Design review of a nanobody against a YokE-like PH domain-containing protein from Kutzneria

The nanobody covers a mixed surface of strands, loops and short helical stretches on this YokE-like PH domain-containing protein. The site includes a cluster of acidic side chains, a patch with leucine and phenylalanine, and a loop tryptophan.

Target sequence: MADTLAVPVELSALLGADERVHAVIAGAGQPVLLVTDFRILSSDTQIPLSEVVSVATSGNSLSGGSLSIRSEDGELRITGVPFDQAQRFAAAVRGGLARVQAAVWMPTQRGPVSNP

Starting nanobody: QVQLVESGGGLVQAGGSLTLSCVASGRTSGIFIIGWFRQAPGKEREFVAAITVYSGSTNYADSVKGRFTISRDDAKNTVYLQMNSLKPEETAVYYCAADRGPRDFLREEDVSYWGQGTQVTVSS

The two are predicted to dock like this:
Amino acid sequence: MADTLAVPVELSALLGADERVHAVIAGAGQPVLLVTDFRILSSDTQIPLSEVVSVATSGNSLSGGSLSIRSEDGELRITGVPFDQAQRFAAAVRGGLARVQAAVWMPTQRGPVSNP
Amino acid sequence: QVQLVESGGGLVQAGGSLTLSCVASGRTSGIFIIGWFRQAPGKEREFVAAITVYSGSTNYADSVKGRFTISRDDAKNTVYLQMNSLKPEETAVYYCAADRGPRDFLREEDVSYWGQGTQVTVSS
């Protein structure tokens, strides 16, 4: 049903005009993570989807779960979340990987005032 | 990494205009905010202007508001600094700087990548 957390205002302010959020996850005492059309975003870090090397979940429906996202520069982990939420977030990330080949400045909207 | 290459510096008369360019190459997808610092001889490097990559928000040092404009051309991975009504005290090396963290302001201690700098000299 509608079990996705609301996007915190401070994170929504960082989004591009056409940047859609596909999933949100939060563990107790841990930064909220978003996965968008282009990246995984939190208050203290971001990982462009084009830089993601792997996405893994662990745990089970009984003990809860964790999520790990690795890039060339490091790893993002969320622990102590419902296992189904970890799985749904991971699926959103994997769906994003399938859509993204190369991320750059784009895909920000191409303003008509930009130099051609 | 990421390489930042500035161009457009030079000698200009007071009251004149100059446009600086910064071309980003390499793993540019991870740049969240990009902008300019400057350092005059014998002074600390100071913030000039910045633009966020994803939202396009701009921020300026008070001393340049209304005279300088930062903009970007996403197709070329290029950021521009248009400098109008230049003053002699704006003589400095101007550095392109980029931060990979998700912040909407650019602080020197958070900069992940620096360019080599381009000299701007404003003669009276």
């Amino acid at each position: 049903m509608a079990d996705t957390l609301a996007v915190p205002v401070e994170l929504s302010a960082l989004l591009g005009a056409d940047e859609r959020v596909h999933a949100v996850i939060a563990g107790a005492g841990q930064p909220v993570l978003l996965v968008t059309d282009f990246r995984i975003l939190s208050s203290d870090t971001q990982i462009p989807l084009s830089e993601v090397v792997s996405v893994a979940t662990s745990g089970n429906s009984l003990s809860g779960g964790s999520l790990s996202i690795r890039s060339e520069d490091g790893e993002l982990r969320i622990t102590g979340v419902p296992f189904d939420q970890a799985q749904r977030f991971a699926a959103a990330v994997r769906g994003g990987l399938a859509r993204v080949q190369a991320a750059v400045w784009m895909p920000t909207q191409r303003g008509p005032v930009s130099n051609p | 990494q990421v390489q930042l290459v500035e161009s457009g510096g030079g000698l200009v008369q007071a009251g004149g205009s100059l446009t600086l360019s910064c071309v980003a190459s390499g793993r540019t997808s991870g740049i969240f905010i990009i902008g300019w610092f400057r350092q005059a001889p014998g002074k600390e490097r100071e913030f000039v202007a910045a633009i966020t990559v994803y939202s396009g928000s701009t921020n300026y040092a008070d001393s340049v508001k209304g005279r300088f404009t930062i903009s970007r051309d996403d197709a070329k991975n290029t950021v521009y600094l248009q400098m109008n009504s230049l003053k002699p005290e704006e003589t400095a090396v101007y550095y392109c700087a980029a931060d990979r963290g998700p912040r909407d302001f650019l602080r020197e201690e958070d900069v992940s990548y620096w360019g080599q700098g381009t000299q701007v000299t404003v003669s009276s």

All structures and binding effects described here are computed, and none is measured. Numbering is sequential along each chain, with no antibody scheme applied.

In the starting model, binder Arg27 forms salt bridges with target Glu51, Glu72 and Asp73, and binder Arg100 with Glu51 and Asp73. Binder Phe32 and Tyr54 cover the region around target Leu14, Phe38 and Arg39, while binder Ala24, Ile34, Val53, Asp74 and Val79 surround target Trp105. Each variant is built on and compared with the current lead, initially this design.

1. Arg100Tyr, in CDR3, is predicted to weaken affinity for the target. The arginine pairs with target Glu51 and Asp73, whereas the tyrosine variant cannot be placed with confidence. A neutral ring cannot form those salt bridges, which probably explains the loss. Arg100 stays.

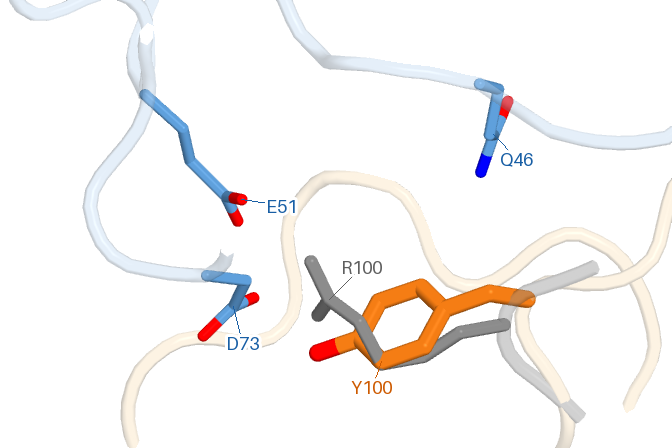
Arg100Tyr is laid onto the earlier pose near target Gln46, Glu51 and Asp73, with the old side chain gray, the new one orange and target residues blue. Each close-up shows one of several predicted models, with close polar atoms joined by dashes; only those that persist from model to model count as bonds in the text.

2. For Phe32Tyr in CDR1 with Tyr54Ile in CDR2, the computed change in binding is a decrease. Phe32 rests against target Leu14, Arg39 and Gln46, and Tyr54 against Phe38 and Arg39; the variant has no reliable pose. Either an added hydroxyl or a lost ring could disturb this packing, and neither mutation is kept.

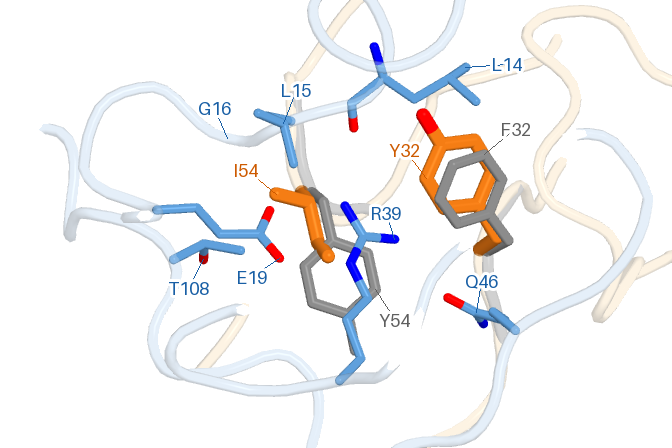
Phe32Tyr and Tyr54Ile are overlaid on the earlier pose near target Leu14, Arg39 and Gln46.

3. Modelling Tyr54Trp in CDR2 with Arg100Lys in CDR3 suggests poorer binding. The new contacts are uncertain because the variant finds no dependable placement. Tryptophan may crowd target Phe38 and Arg39, or lysine may span Glu51 and Asp73 less well than arginine's broad guanidinium group. The effects cannot be separated, and the starting design remains the current lead.

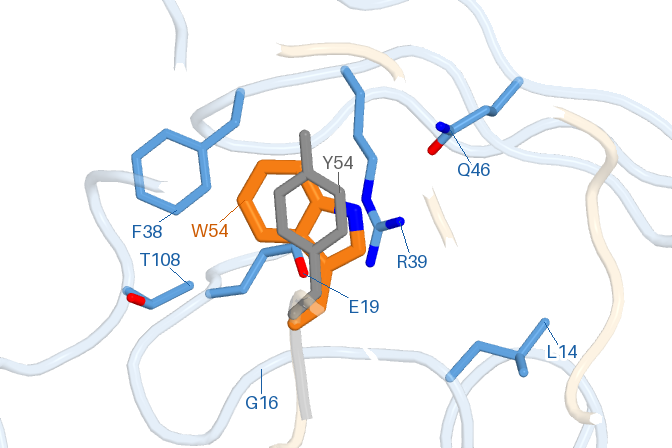
Tyr54Trp is overlaid on the earlier pose near target Leu14, Phe38 and Arg39.

4. Gly30Ser in CDR1 with Leu106Phe in CDR3 is predicted to improve affinity. Position 30 keeps its backbone hydrogen bond to target Gln46, and binder position 106 has no lasting target contact in either form. The pose shifts, separating binder Phe32 from target Arg39, binder Asp74 from target Trp105, and binder Arg100 from target Glu51. Serine may restrain a loop that glycine leaves flexible, but the contacts do not explain the gain, and neither mutation can be credited alone. Both carry forward.

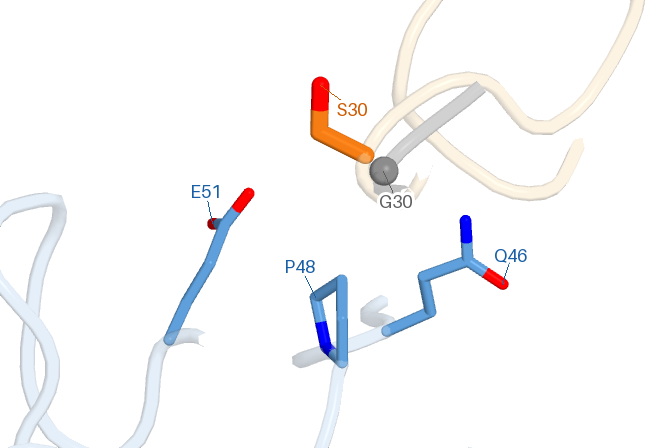
Gly30Ser is shown with target Gln46, Pro48 and Glu51.

5. For Ser55Val, in CDR2, computed binding decreases. Both side chains lie against target Leu14, but the pose moves, and the variant gains packing from binder Ala24 and Ile34 to target Trp105 and from binder Arg27 to target Glu51. A branched side chain may fit poorly beside Leu14, despite the added contacts elsewhere. Ser55 stays.

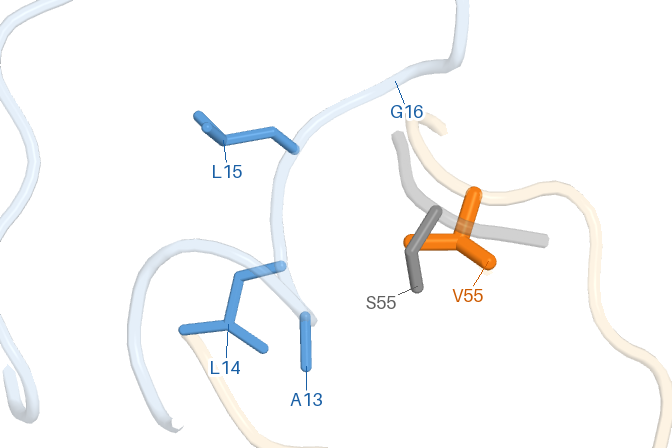
Ser55Val is shown with target Ala13, Leu14, Leu15 and Gly16.

6. Modelling Gly101Lys, in CDR3, suggests better binding. Glycine makes no persistent target contact, while lysine just grazes target Asp44. Attraction between opposite charges is a plausible reason, although the model shows no salt bridge. Lys101 joins the current lead.

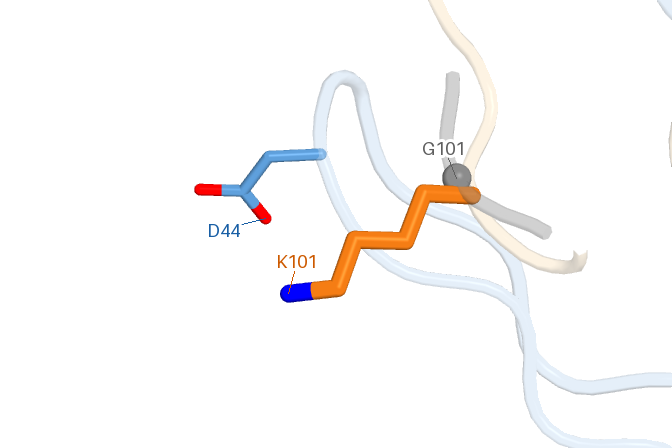
Gly101Lys is shown with target Asp44.

7. Phe105Glu, in the binder's CDR3, is expected to improve affinity. Neither side chain engages the target steadily, but nearby binder Pro102 gains packing against target Ser43. Replacing a hydrophobic ring with a soluble side chain may let the loop settle differently, making the benefit indirect. Glu105 carries forward.

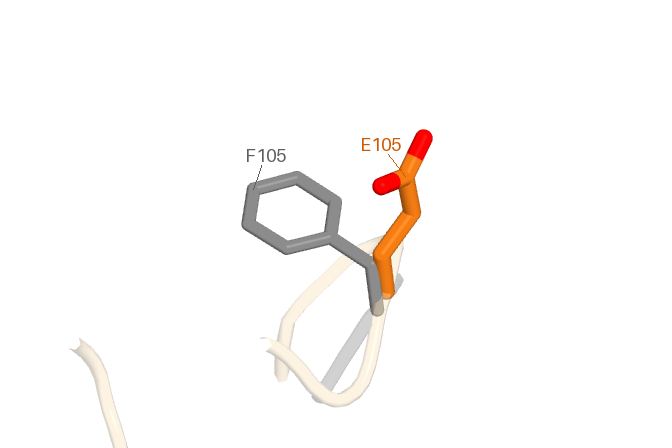
Phe105Glu is shown with no target residue close enough to draw.

8. For Ile34Arg, in CDR1, the predicted change in binding is a decrease. Isoleucine packs against target Trp105; arginine holds no stable target contact, and the pose shifts. The indole ring appears to suit a compact hydrophobic neighbor better than a long, charged one here. Ile34 stays.

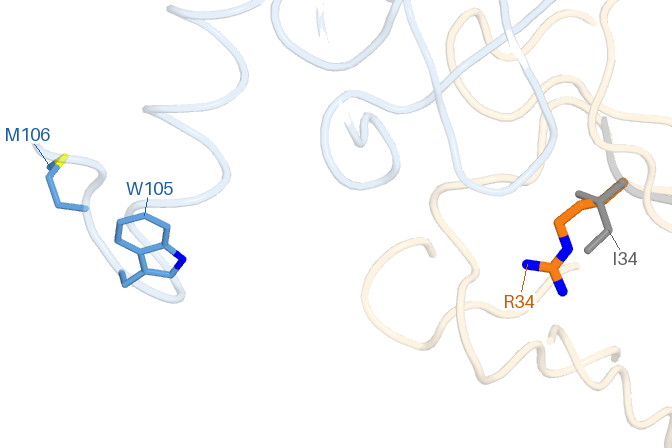
Ile34Arg is shown with target Trp105 and Met106.

9. Modelling Ile31Arg, in CDR1, suggests much poorer binding. Ile31 also leans on target Trp105, and with arginine the nanobody has no trustworthy pose. Lost nonpolar packing and the cost of accommodating a charge are likely causes. The mutation is dropped.

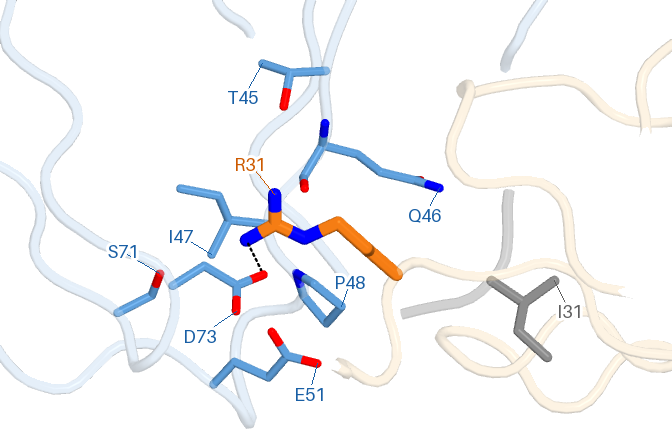
Ile31Arg is shown near target Gln46, Pro48, Glu51 and Asp73.

10. Thr52Ser, in CDR2, is predicted to weaken affinity greatly. Neither residue has a sustained target contact, so the contacts do not explain the loss. Threonine's methyl group may help support the loop that presents binder Tyr54 and Ser55. Thr52 stays.

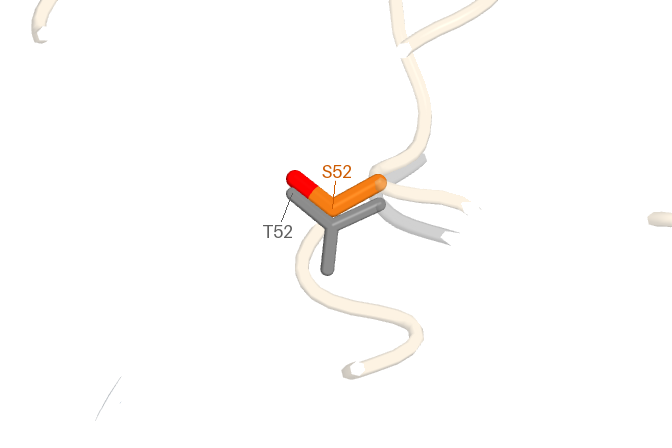
Thr52Ser is shown with no target residue within drawing range.

11. For Ser112Asp, in CDR3, computed binding falls. The position has no steady target contact before or after, leaving the cause unclear. Repulsion from the acidic site is possible, but the predicted gain with Phe105Glu argues against a simple rule about net charge. The current lead stands.

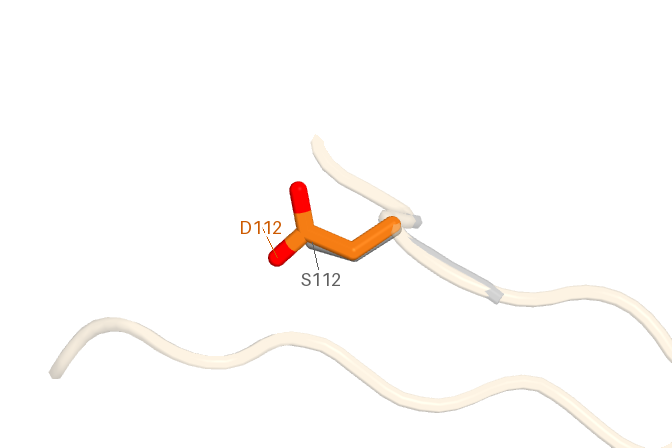
Ser112Asp is shown with no target residue near enough to include.

12. Modelling Ser55Thr, in CDR2, suggests poorer binding. Contact with target Leu14 persists. Threonine retains serine's hydroxyl but branches as valine does, so bulk or shape is a likelier problem than polarity. Ser55 is retained.

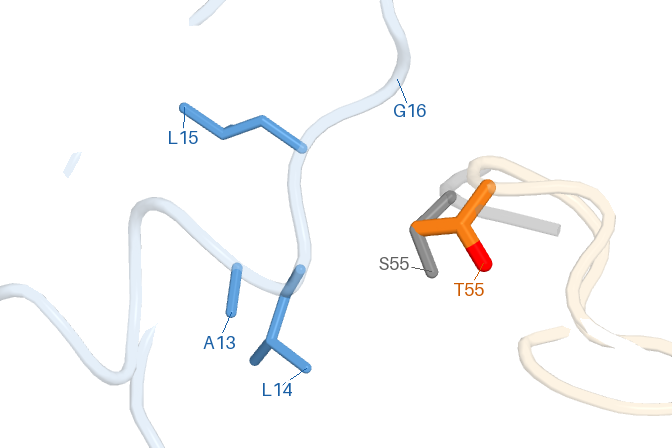
Ser55Thr is shown with target Ala13, Leu14, Leu15 and Gly16.

13. Phe32Gln, in CDR1, is expected to weaken affinity sharply. In the current lead, the ring sits against target Leu14 and Gln46, while the glutamine variant cannot be positioned reliably. A flexible polar amide is probably a poor substitute for a flat hydrophobic face. Phe32 stays.

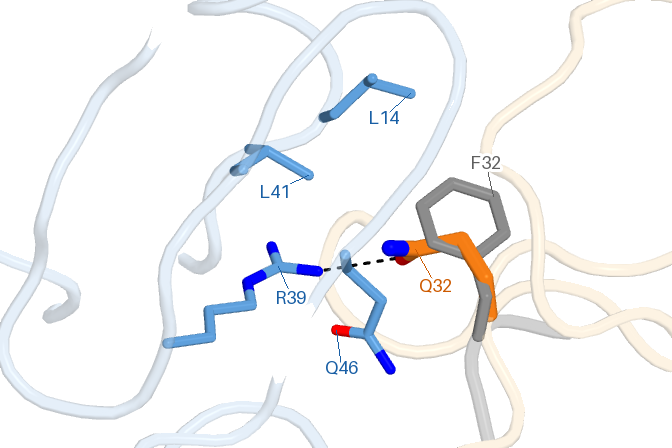
Phe32Gln is shown with target Leu14, Arg39, Leu41 and Gln46.

14. For Ser55Glu, in CDR2, the computed change in binding is a large decrease. Glutamate keeps serine's contact with target Leu14 and also reaches Leu15. As with valine and threonine, extra bulk seems unwelcome, and holding a carboxylate against leucines may add a desolvation cost. The mutation is discarded.

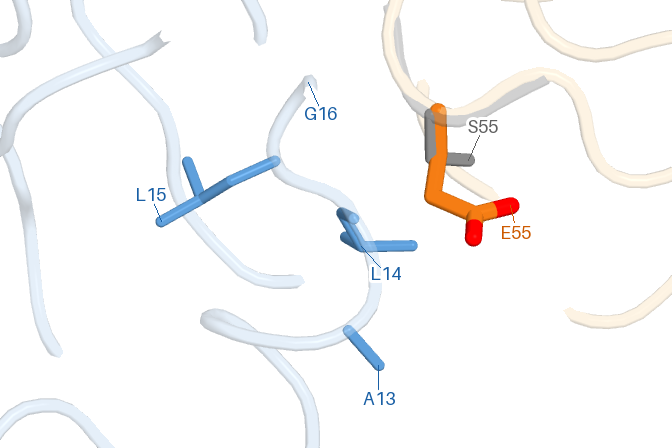
Ser55Glu is shown with target Ala13, Leu14, Leu15 and Gly16.

15. Modelling Ser30Asn, in CDR1, suggests essentially unchanged binding. The backbone hydrogen bond to target Gln46 survives, and asparagine adds packing against target Pro48. That bond needs no particular side chain, which may explain the tolerance. The current lead keeps Ser30.

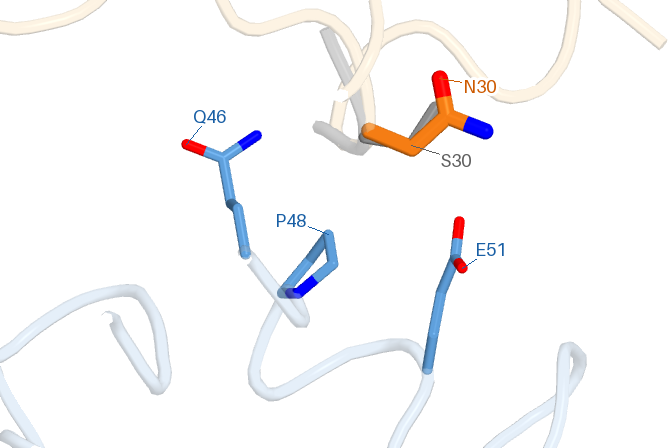
Ser30Asn is shown with target Gln46, Pro48 and Glu51.

16. Arg27Ala, in CDR1, is predicted to weaken affinity severely. Arginine bridges target Glu51, Glu72 and Asp73, and without it no convincing pose emerges. Alanine offers neither charge nor reach, so the result points to these salt bridges as an anchor. Arg27 stays.

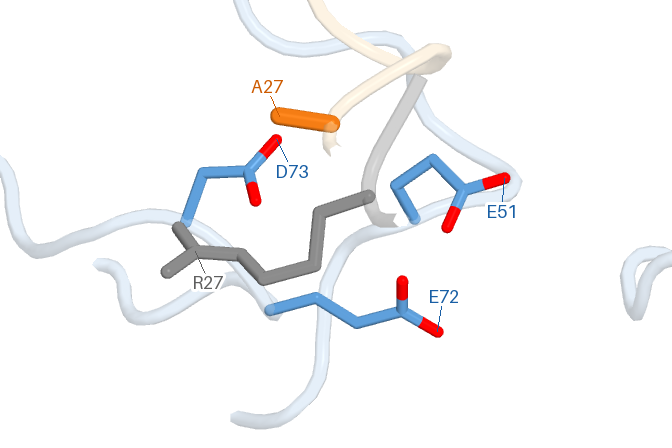
Arg27Ala is shown with target Glu51, Glu72 and Asp73.

17. For Ile33Ala in CDR1 with Asp104Arg in CDR3, computed binding is about the same. Neither position contacts the target consistently before or after, although binder Pro102 gains packing against target Gln46. Both mutations may be tolerated, or their effects may cancel. Neither is kept.

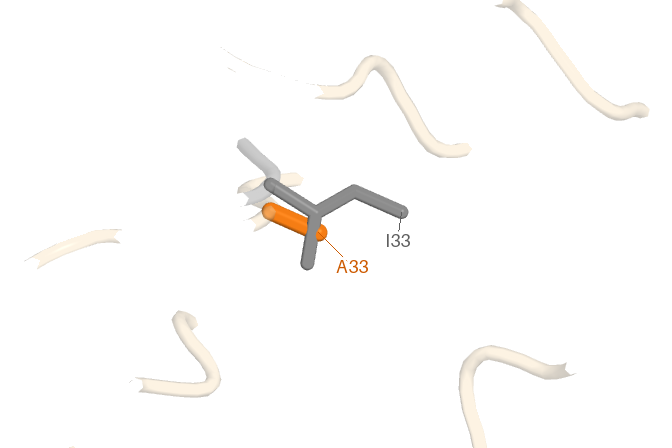
Ile33Ala is shown with no target residue close enough to draw.

The best design overall is variant 7, which carries Gly30Ser, Gly101Lys, Phe105Glu and Leu106Phe. It is predicted to bind far better than the starting nanobody, with moderate confidence in the modelled interface.

Final nanobody: QVQLVESGGGLVQAGGSLTLSCVASGRTSSIFIIGWFRQAPGKEREFVAAITVYSGSTNYADSVKGRFTISRDDAKNTVYLQMNSLKPEETAVYYCAADRKPRDEFREEDVSYWGQGTQVTVSS

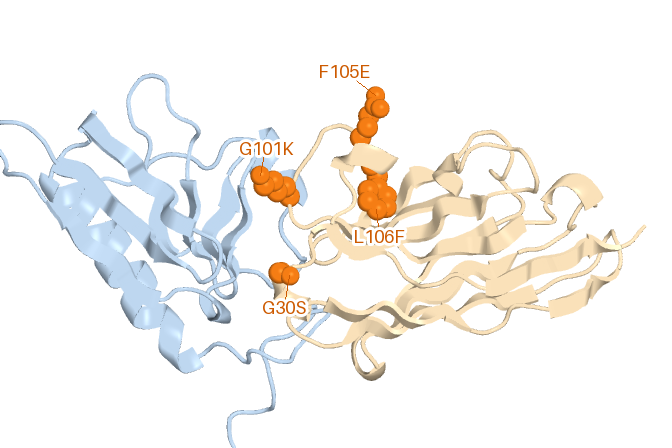
The final complex is shown with the target pale blue, the binder pale orange and side chains that differ from the start as orange spheres.

The predictions favor positive charge facing the target's acidic residues: binder Arg27 at target Glu51, Glu72 and Asp73, Arg100 at target Asp73, and Lys101 near target Asp44. They also favor hydrophobic packing, with binder Ile31 and Ile34 on target Trp105 and the ring of Phe32 on target Leu14 and Gln46. Binder Tyr54 covers target Phe38 and Arg39, although no variant isolates its contribution.

Among the binder's other positions, the predictions prefer a small serine at 55, threonine at 52 and glutamate over phenylalanine at 105, the last two without steady target contact. Position 30 bonds through its backbone and accepts serine or asparagine. The models argue against removing the anchoring arginines, putting charged or polar side chains at 31, 32 or 34, enlarging 55 or placing aspartate at 112. An added contact alone is no assurance of better predicted binding.